Q: A phenylalanine stands out from a helix beside a greasy sheet in our target, a PAS domain-containing protein from Vibrio. The binder is a helical minibinder of 66 residues.

Target: MMNKEPNNQLPSLQEFLDSLDEHVWLKDLNGVYVLCNKAVEQAWNKKKSHIVGSTDEQLFGAELAQKFIEADQWVVDQKRPLVTDRCSQLTSNEQQHWYETSKSPVYSTDGHTLLGVLGMTRDISRYRQLENQLNLTTQIFNHSREGDVITDAQANIISVNVAFSVIT

Starting binder: MDLEILLAVLLQQFVRAMLEFVRRKREEDGGRSPEEAIEEFARTPEARRELDAMYEVLREYRRSRQ

The predicted pose of the binder on its target:
């Protein structure tokens, strides 16, 4: 039965990548971008035609590129399957966005030849917001416990708040 | 199994196969551009099967978020 009603065409690779919320990019061994998706174009405010074929230095200048190169070199040196890197990004659109980037070395099937570095970045602003709320709650709890230990340190004398002395 | 994790794994496998194909084509013909090799890879039966699998997972992921 030929039923093609739900989806008449298979998406191209680029169409699939552009449908993802994650930023996806790929660099070859020379640090040259080979592939990126729409989320990357939007995040970097640059066209794919400009990104593909360029290096970090050409796109971002020497200072920022050096940080990316050092991270890539670490991934290559450690030969580890996944490295997660957290970055904060301040945008000019009135909002701070927090991103988590993972970089992975891509090896040949036999595991012996490094082919490139795959980067995936996701927006973790909501997760970071929840984490901050948790940290604040913890700080309130800790201050409350410290507040139970309020004594005049030099008092010597005074007192006693003896229950505190026994506990600490 | 988290569908987001599965999708990431499938994408990594696709990228590995693609880069391996591109490397081989450039070793065979040093004048071939990476873009030409990627387009050629995308037409192979293997690449199409992997892309279909990723698309199927993405559709399931979107359905599960409704």
């Amino acid at each position: 039965m030929m039923n093609k009603e739900p989806n008449n065409q298979l998406p191209s690779l680029q169409e699939f990548l552009d449908s993802l919320d994650e930023h996806v990019w790929l660099k070859d061994l020379n640090g040259v971008y080979v592939l990126c998706n729409k989320a990357v174009e939007q995040a970097w405010n640059k066209k794919k035609s400009h990104i593909v074929g360029s290096t970090d230095e050409q796109l971002f200048g020497a200072e920022l590129a050096q940080k990316f190169i050092e991270a890539d070199q670490w991934v290559v040196d450690q030969k580890r399957p996944l490295v997660t890197d957290r970055c904060s990004q301040l945008t000019s659109n009135e909002q701070q966005h927090w991103y988590e980037t993972s970089k992975s070395p891509v090896y040949s099937t036999d595991g012996h030849t490094l082919l490139g570095v795959l980067g995936m970045t996701r927006d973790i602003s909501r997760y970071r917001q929840l984490e901050n709320q948790l940290n604040l709650t913890t700080q309130i709890f800790n201050h409350s416990r410290e507040g139970d230990v309020i004594t005049d340190a030099q008092a010597n004398i005074i007192s006693v708040n003896v229950a505190f002395s026994v506990i600490t | 199994m988290d569908l987001e994790i599965l999708l990431a794994v499938l994408l990594q496998q696709f990228v590995r196969a693609m880069l391996e194909f591109v490397r081989r084509k450039r070793e065979e013909d040093g004048g071939r551009s990476p873009e030409e090799a990627i387009e050629e890879f995308a037409r192979t039966p293997e690449a199409r099967r992997e892309l279909d699998a990723m698309y199927e997972v993405l559709r399931e992921y979107r359905r599960s978020r409704q």

How do they meet?

A: The binder's first helix lies along the target's sheet, around V24, L26 and V106, while its third covers the target's L13, F16 and L20. Every structure and outcome here is computed, with binding judged from modelled complexes rather than measured.

Q: What happens with the binder mutations L11K, E20T and R23E?

A: Predicted affinity decreases sharply, and the variant cannot be placed reliably. L11 lay against the target's V24 and M120, where a lysine would probably bury a charge. E20 hydrogen-bonded to the target's T109 and R23 rested on its T113 and L115, so those changes may also contribute.

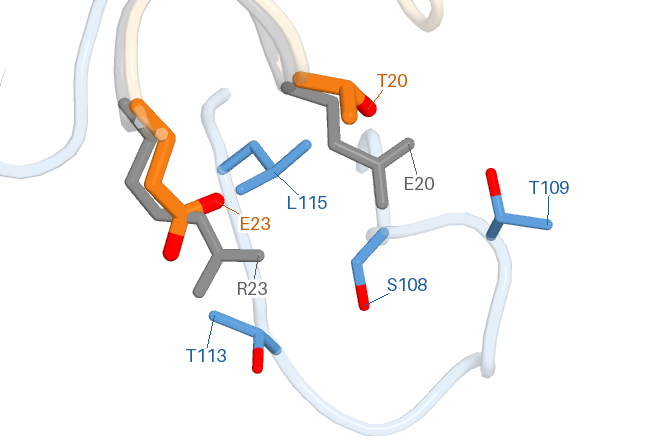
E20T and R23E overlaid on the earlier pose, old side chains gray and new orange, with target T109, T113 and L115 in blue. Only one of the repeated predictions is pictured each time, with dashes for its possible hydrogen bonds; the text follows the consensus of the predictions, so the two can differ.

Q: And L7E, M18E, L19A and R48I?

A: This ranks far lower than the start, with no dependable pose. L7 touched the target's F16, and L19 sat among its L26, V106 and L115. Putting acids near such greasy residues while shrinking L19 plausibly undermines the hydrophobic core.

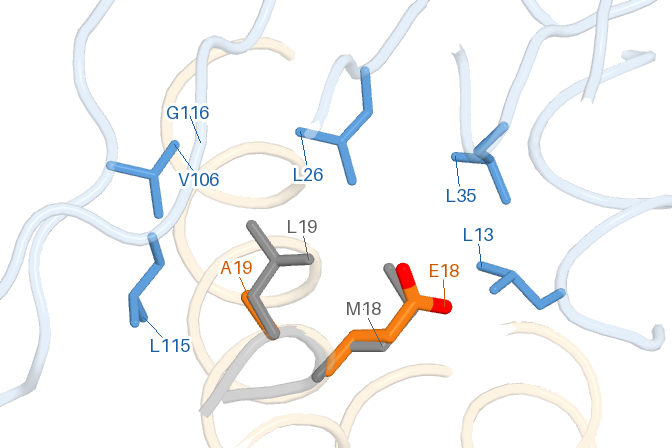
L19A and M18E overlaid on the earlier pose near target L13, L26 and V106.

Q: What about A8L, L51K and L58V?

A: Predicted affinity falls steeply, and the docking is uncertain. L51 covered the target's L13, and L58 its F16 and L20. Lysine brings charge and valine has less reach, so either could spoil that cover.

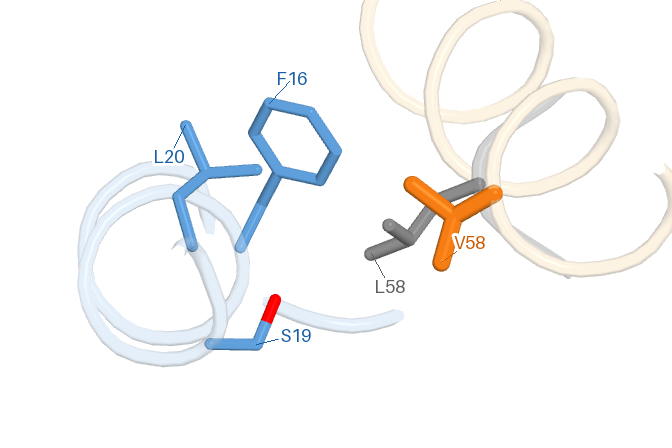
L58V overlaid on the earlier pose beside target F16, S19 and L20.

Q: How do E4K, E35D, M54L and R62H fare?

A: They rank lower. K4 replaces a like-charge approach to the target's E22 with a salt bridge, L54 keeps contact with its F16, and binder Y55 gains a bond to that residue's backbone. However, H62 only grazes the target's S19, whose backbone R62 hydrogen-bonded. That loss may outweigh the gains.

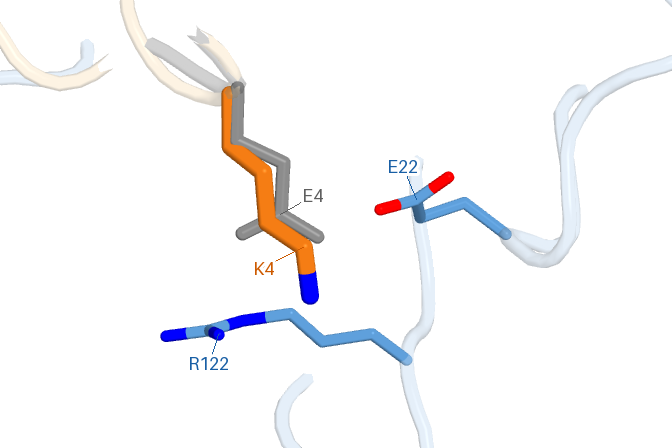
E4K near target E22 and R122, with the old binder overlaid on the new pose.

Q: Next, L7K, Q12R, L19F and M54F?

A: There is a large decrease in predicted affinity, and no trustworthy pose. L7 and M54 both met the target's F16, while L19 nestled against its L26, V106 and L115. Charge at the first position or rigid rings at the others may fit poorly.

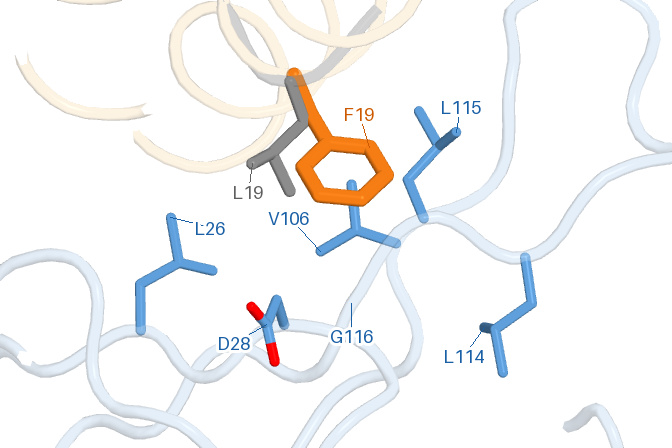
L19F overlaid on the earlier pose among target L26, V106 and L115.

Q: What of A8H, R16E and L51Y?

A: The variant ranks far lower, its placement unresolved. R16 leaned on the target's V106 and bonded to its Y107 backbone, whose carbonyl a glutamate side chain cannot donate to. Tyrosine might also crowd the target's L13, where L51 sat.

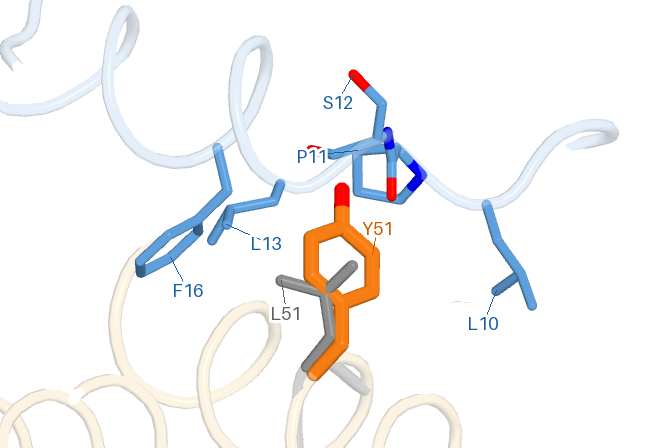
L51Y overlaid on the earlier pose near target S12, L13 and F16.

Q: And F14V, V15L and E20L?

A: Predicted affinity decreases greatly, leaving no credible complex. F14 touched the target's L13, and V15 its L26, V106 and L118. Both replacements stay hydrophobic, so shape may matter, though leucine also removes the side chain through which E20 could hydrogen-bond to the target's T109.

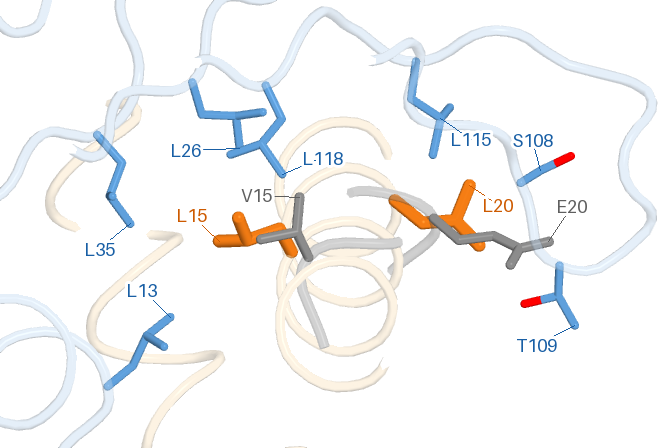
V15L and E20L with target L26, T109 and L118.

Q: What do R16S, E20S and Y55F do?

A: Predicted affinity increases, making this the running best. The serines keep hydrogen bonds to the target's Y107 and T109 backbones, perhaps more cheaply than long, flexible side chains, although some neighboring packing is lost. F55 lies against the target's E15 and F16, whereas Y55 met its P11. Either region could supply the gain.

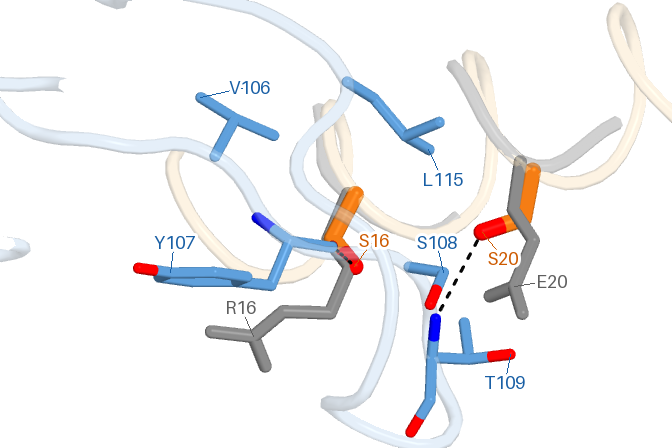
R16S and E20S beside target V106, Y107 and T109.

Q: From there, what about S16F, S20F and L58V?

A: The result ranks far below the running best and has no reliable pose. Phenylalanine side chains cannot offer the serines' hydrogen bonds and may crowd the target's Y107 and T109. Shortening L58, which lay on the target's F16 and L20, is another suspect.

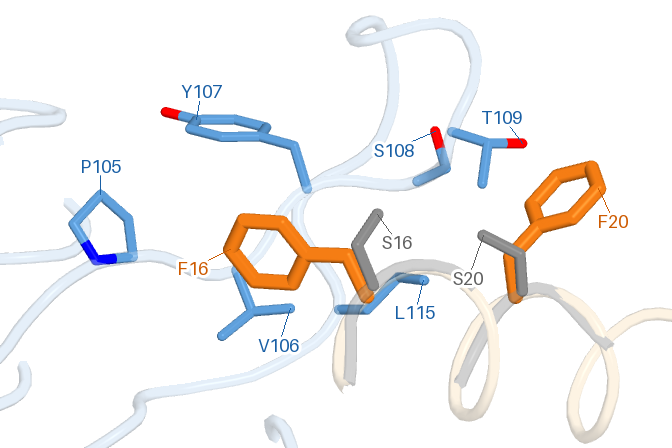
S16F and S20F overlaid on the earlier pose near target Y107, S108 and T109.

Q: How about R48Q, A53R and R62K?

A: This ranks higher and becomes the running best. R48 had no lasting contact, but Q48 rests on the target's L10 and hydrogen-bonds to its P11 backbone. K62 preserves the bond to the target's S19 backbone, and R53 stays out of contact. The glutamine is a plausible contributor, though it is not isolated.

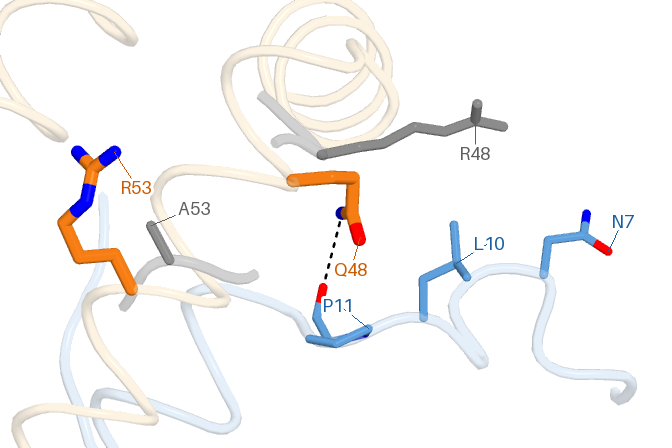
R48Q and A53R with target N7, L10 and P11.

Q: Then Q12H, P34Q, R43N and A47G?

A: Predicted affinity increases, and these mutations are carried forward in the running best. H12 keeps Q12's hydrogen bond to the target's P105 backbone and adds packing against its V106 and L118, as suits a flat, polar ring. Q34 newly meets the target's V34, N43 brushes its L10, and G47 makes no steady contact. The credit cannot be divided.

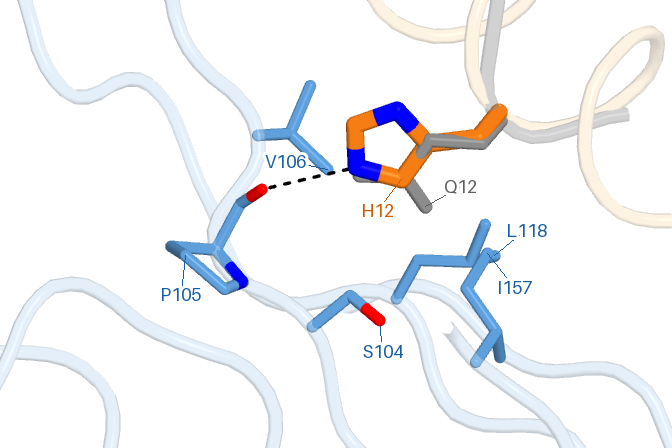
Q12H beside target P105, V106 and L118.

Q: What follows from E4L, M54W, L58V and K62H?

A: A much lower rank, with a shifted pose. L4 forfeits the salt bridge E4 now makes with the target's R122. W54 spreads from the target's F16 onto L17 and L20, while V58 and binder L7 both lose that phenylalanine. H62 retains the backbone bond. The bulky tryptophan may be displacing its neighbors.

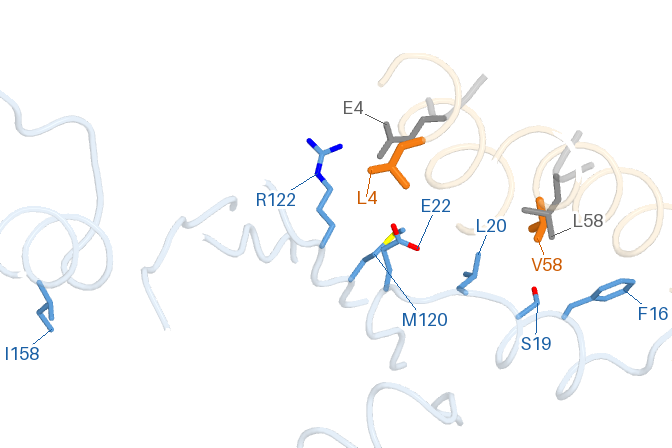
E4L and L58V with target F16, L20, E22 and R122.

Q: And V9D, V15A, L19Y and R65Y?

A: Predicted affinity drops a long way. Y19 gains bonds to the target's K27 and D28 backbones but leaves its V106. A15 keeps V15's partners with less hydrophobic bulk, and Y65 loses R65's salt bridge to the target's D21. The new bonds apparently do not compensate.

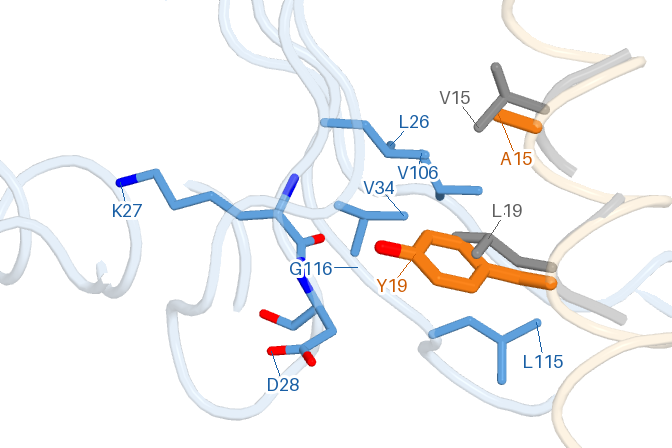
L19Y and V15A near target L26, K27, D28 and V106.

Q: What about L7W, Q48M, F55E and R65Y?

A: They rank far lower. W7 leaves the target's F16 for its L20, E22 and M120, and M48 still touches its L10. E55 puts a charge against the target's F16, near the acidic E15, which is probably unfavorable. The salt bridge to the target's D21 disappears again.

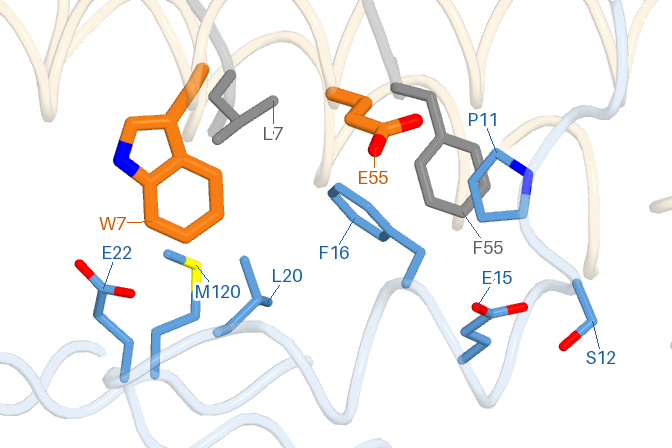
F55E and L7W with target E15, F16, L20 and M120.

Q: How do I5S, E39D and E56R compare?

A: Predicted affinity is essentially unchanged, and the running best stands. None of these positions holds a steady target contact before or after, which likely explains their tolerance.

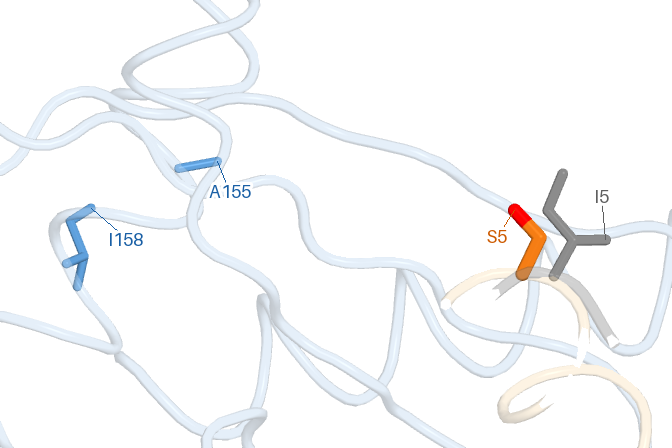
I5S with target A155 and I158.

Q: And F55Y, L58Y and K62R?

A: The variant ranks lower. Y55 returns to the target's P11, giving up E15 and F16. Y58 keeps the leucine's contacts and bonds to the target's S19 backbone, but R62 makes no lasting contact. This fits a preference for phenylalanine at binder position 55, without isolating it.

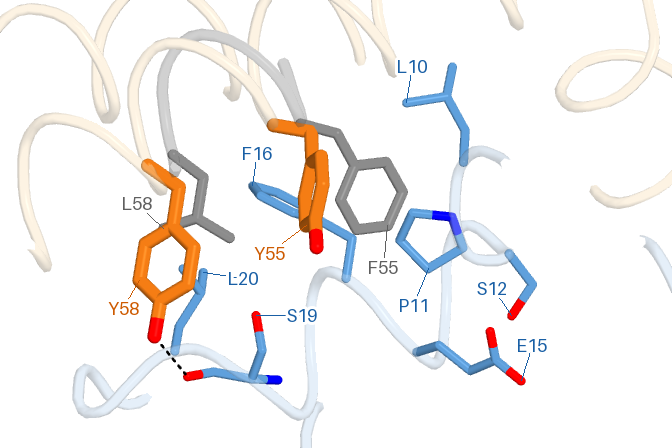
L58Y and F55Y beside target P11, E15, F16 and S19.

Q: What happens with L7F, R23Y, L51R and R59F?

A: Predicted affinity decreases markedly and the pose moves. R51 abandons the target's S12 and L13 for its L10 and P11, while binder Q48 and F55 each lose a contact. Y23 trades the target's T113 for L115, and F7 adds its L20. Uncovering the target's L13 is a plausible cost.

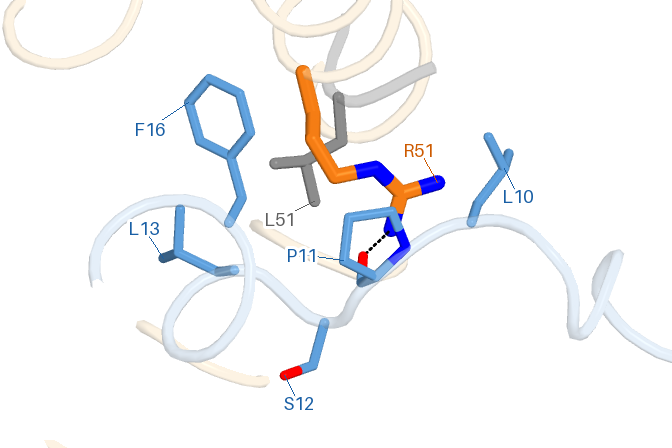
L51R near target L10, P11, S12 and L13.

Q: How about Q34F, F55M and K62S?

A: This ranks below the running best. F34 still meets the target's V34, and M55 keeps its F16 but exchanges E15 for P11. S62 loses the bond to the target's S19 backbone, presumably because it is too short.

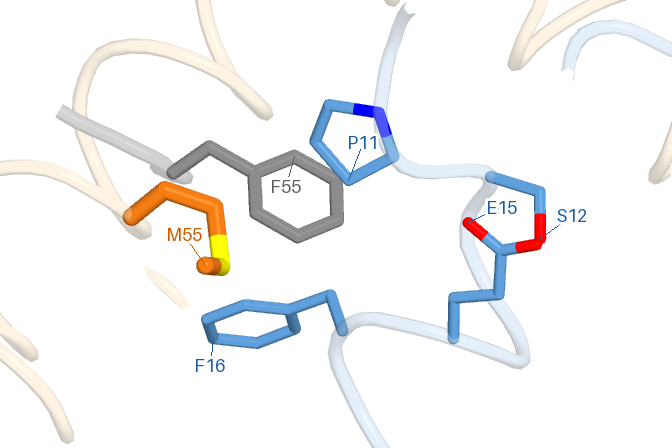
F55M with target P11, E15 and F16.

Q: And Q34K, Q48H, M54Y and L58V?

A: Predicted affinity falls heavily, with no convincing pose. Q34 and Q48 touched the target's V34 and L10, while M54 and L58 shared its F16. Every variant containing L58V ranks far lower, which casts suspicion on it, although it never appears alone.

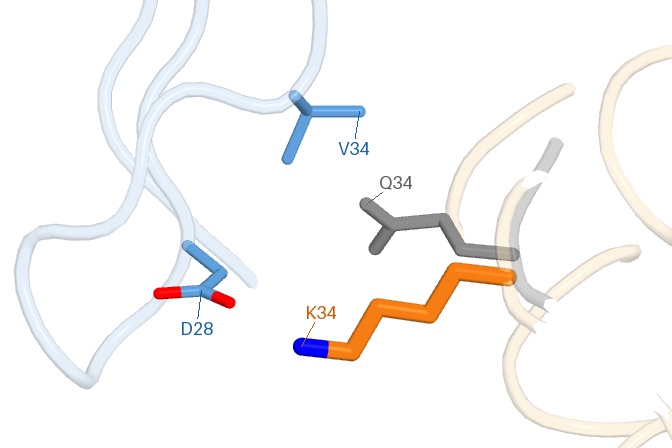
Q34K overlaid on the earlier pose near target D28 and V34.

Q: Which design comes out on top?

A: The one carrying R16S, E20S, Y55F, R48Q, A53R, R62K, Q12H, P34Q, R43N and A47G. It ranks far higher than the start, with a confidently predicted interface.

Its sequence: MDLEILLAVLLHQFVSAMLSFVRRKREEDGGRSQEEAIEEFANTPEGQRELDRMFEVLREYKRSRQ

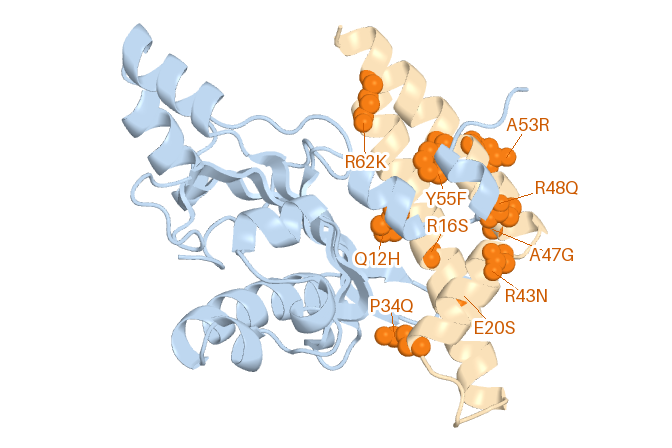
The final complex, target pale blue and binder pale orange, with side chains that differ from the start as orange spheres.

Q: So what does this target want from a binder?

A: The predictions favor closely fitted hydrophobic side chains over two patches. Binder L11, V15 and L19 cover the sheet around the target's V24, L26 and V106. Binder L7, M54, F55 and L58 surround the target's F16, while F14 and L51 cover its L13.

Around these, they favor polar groups that reach the target's backbone: binder H12 to P105, S16 to Y107, S20 to T109 and K62 to S19. Binder Q48 rests on the target's L10, and binder E4 and R65 pair with its R122 and D21.

Since the mutations come in groups, each preference is an inference. The predictions argue against charges in the hydrophobic patches, shortening L19 or L58, large rings at binder positions 16, 19, 20 and 54, and giving up established contacts for an extra polar bond.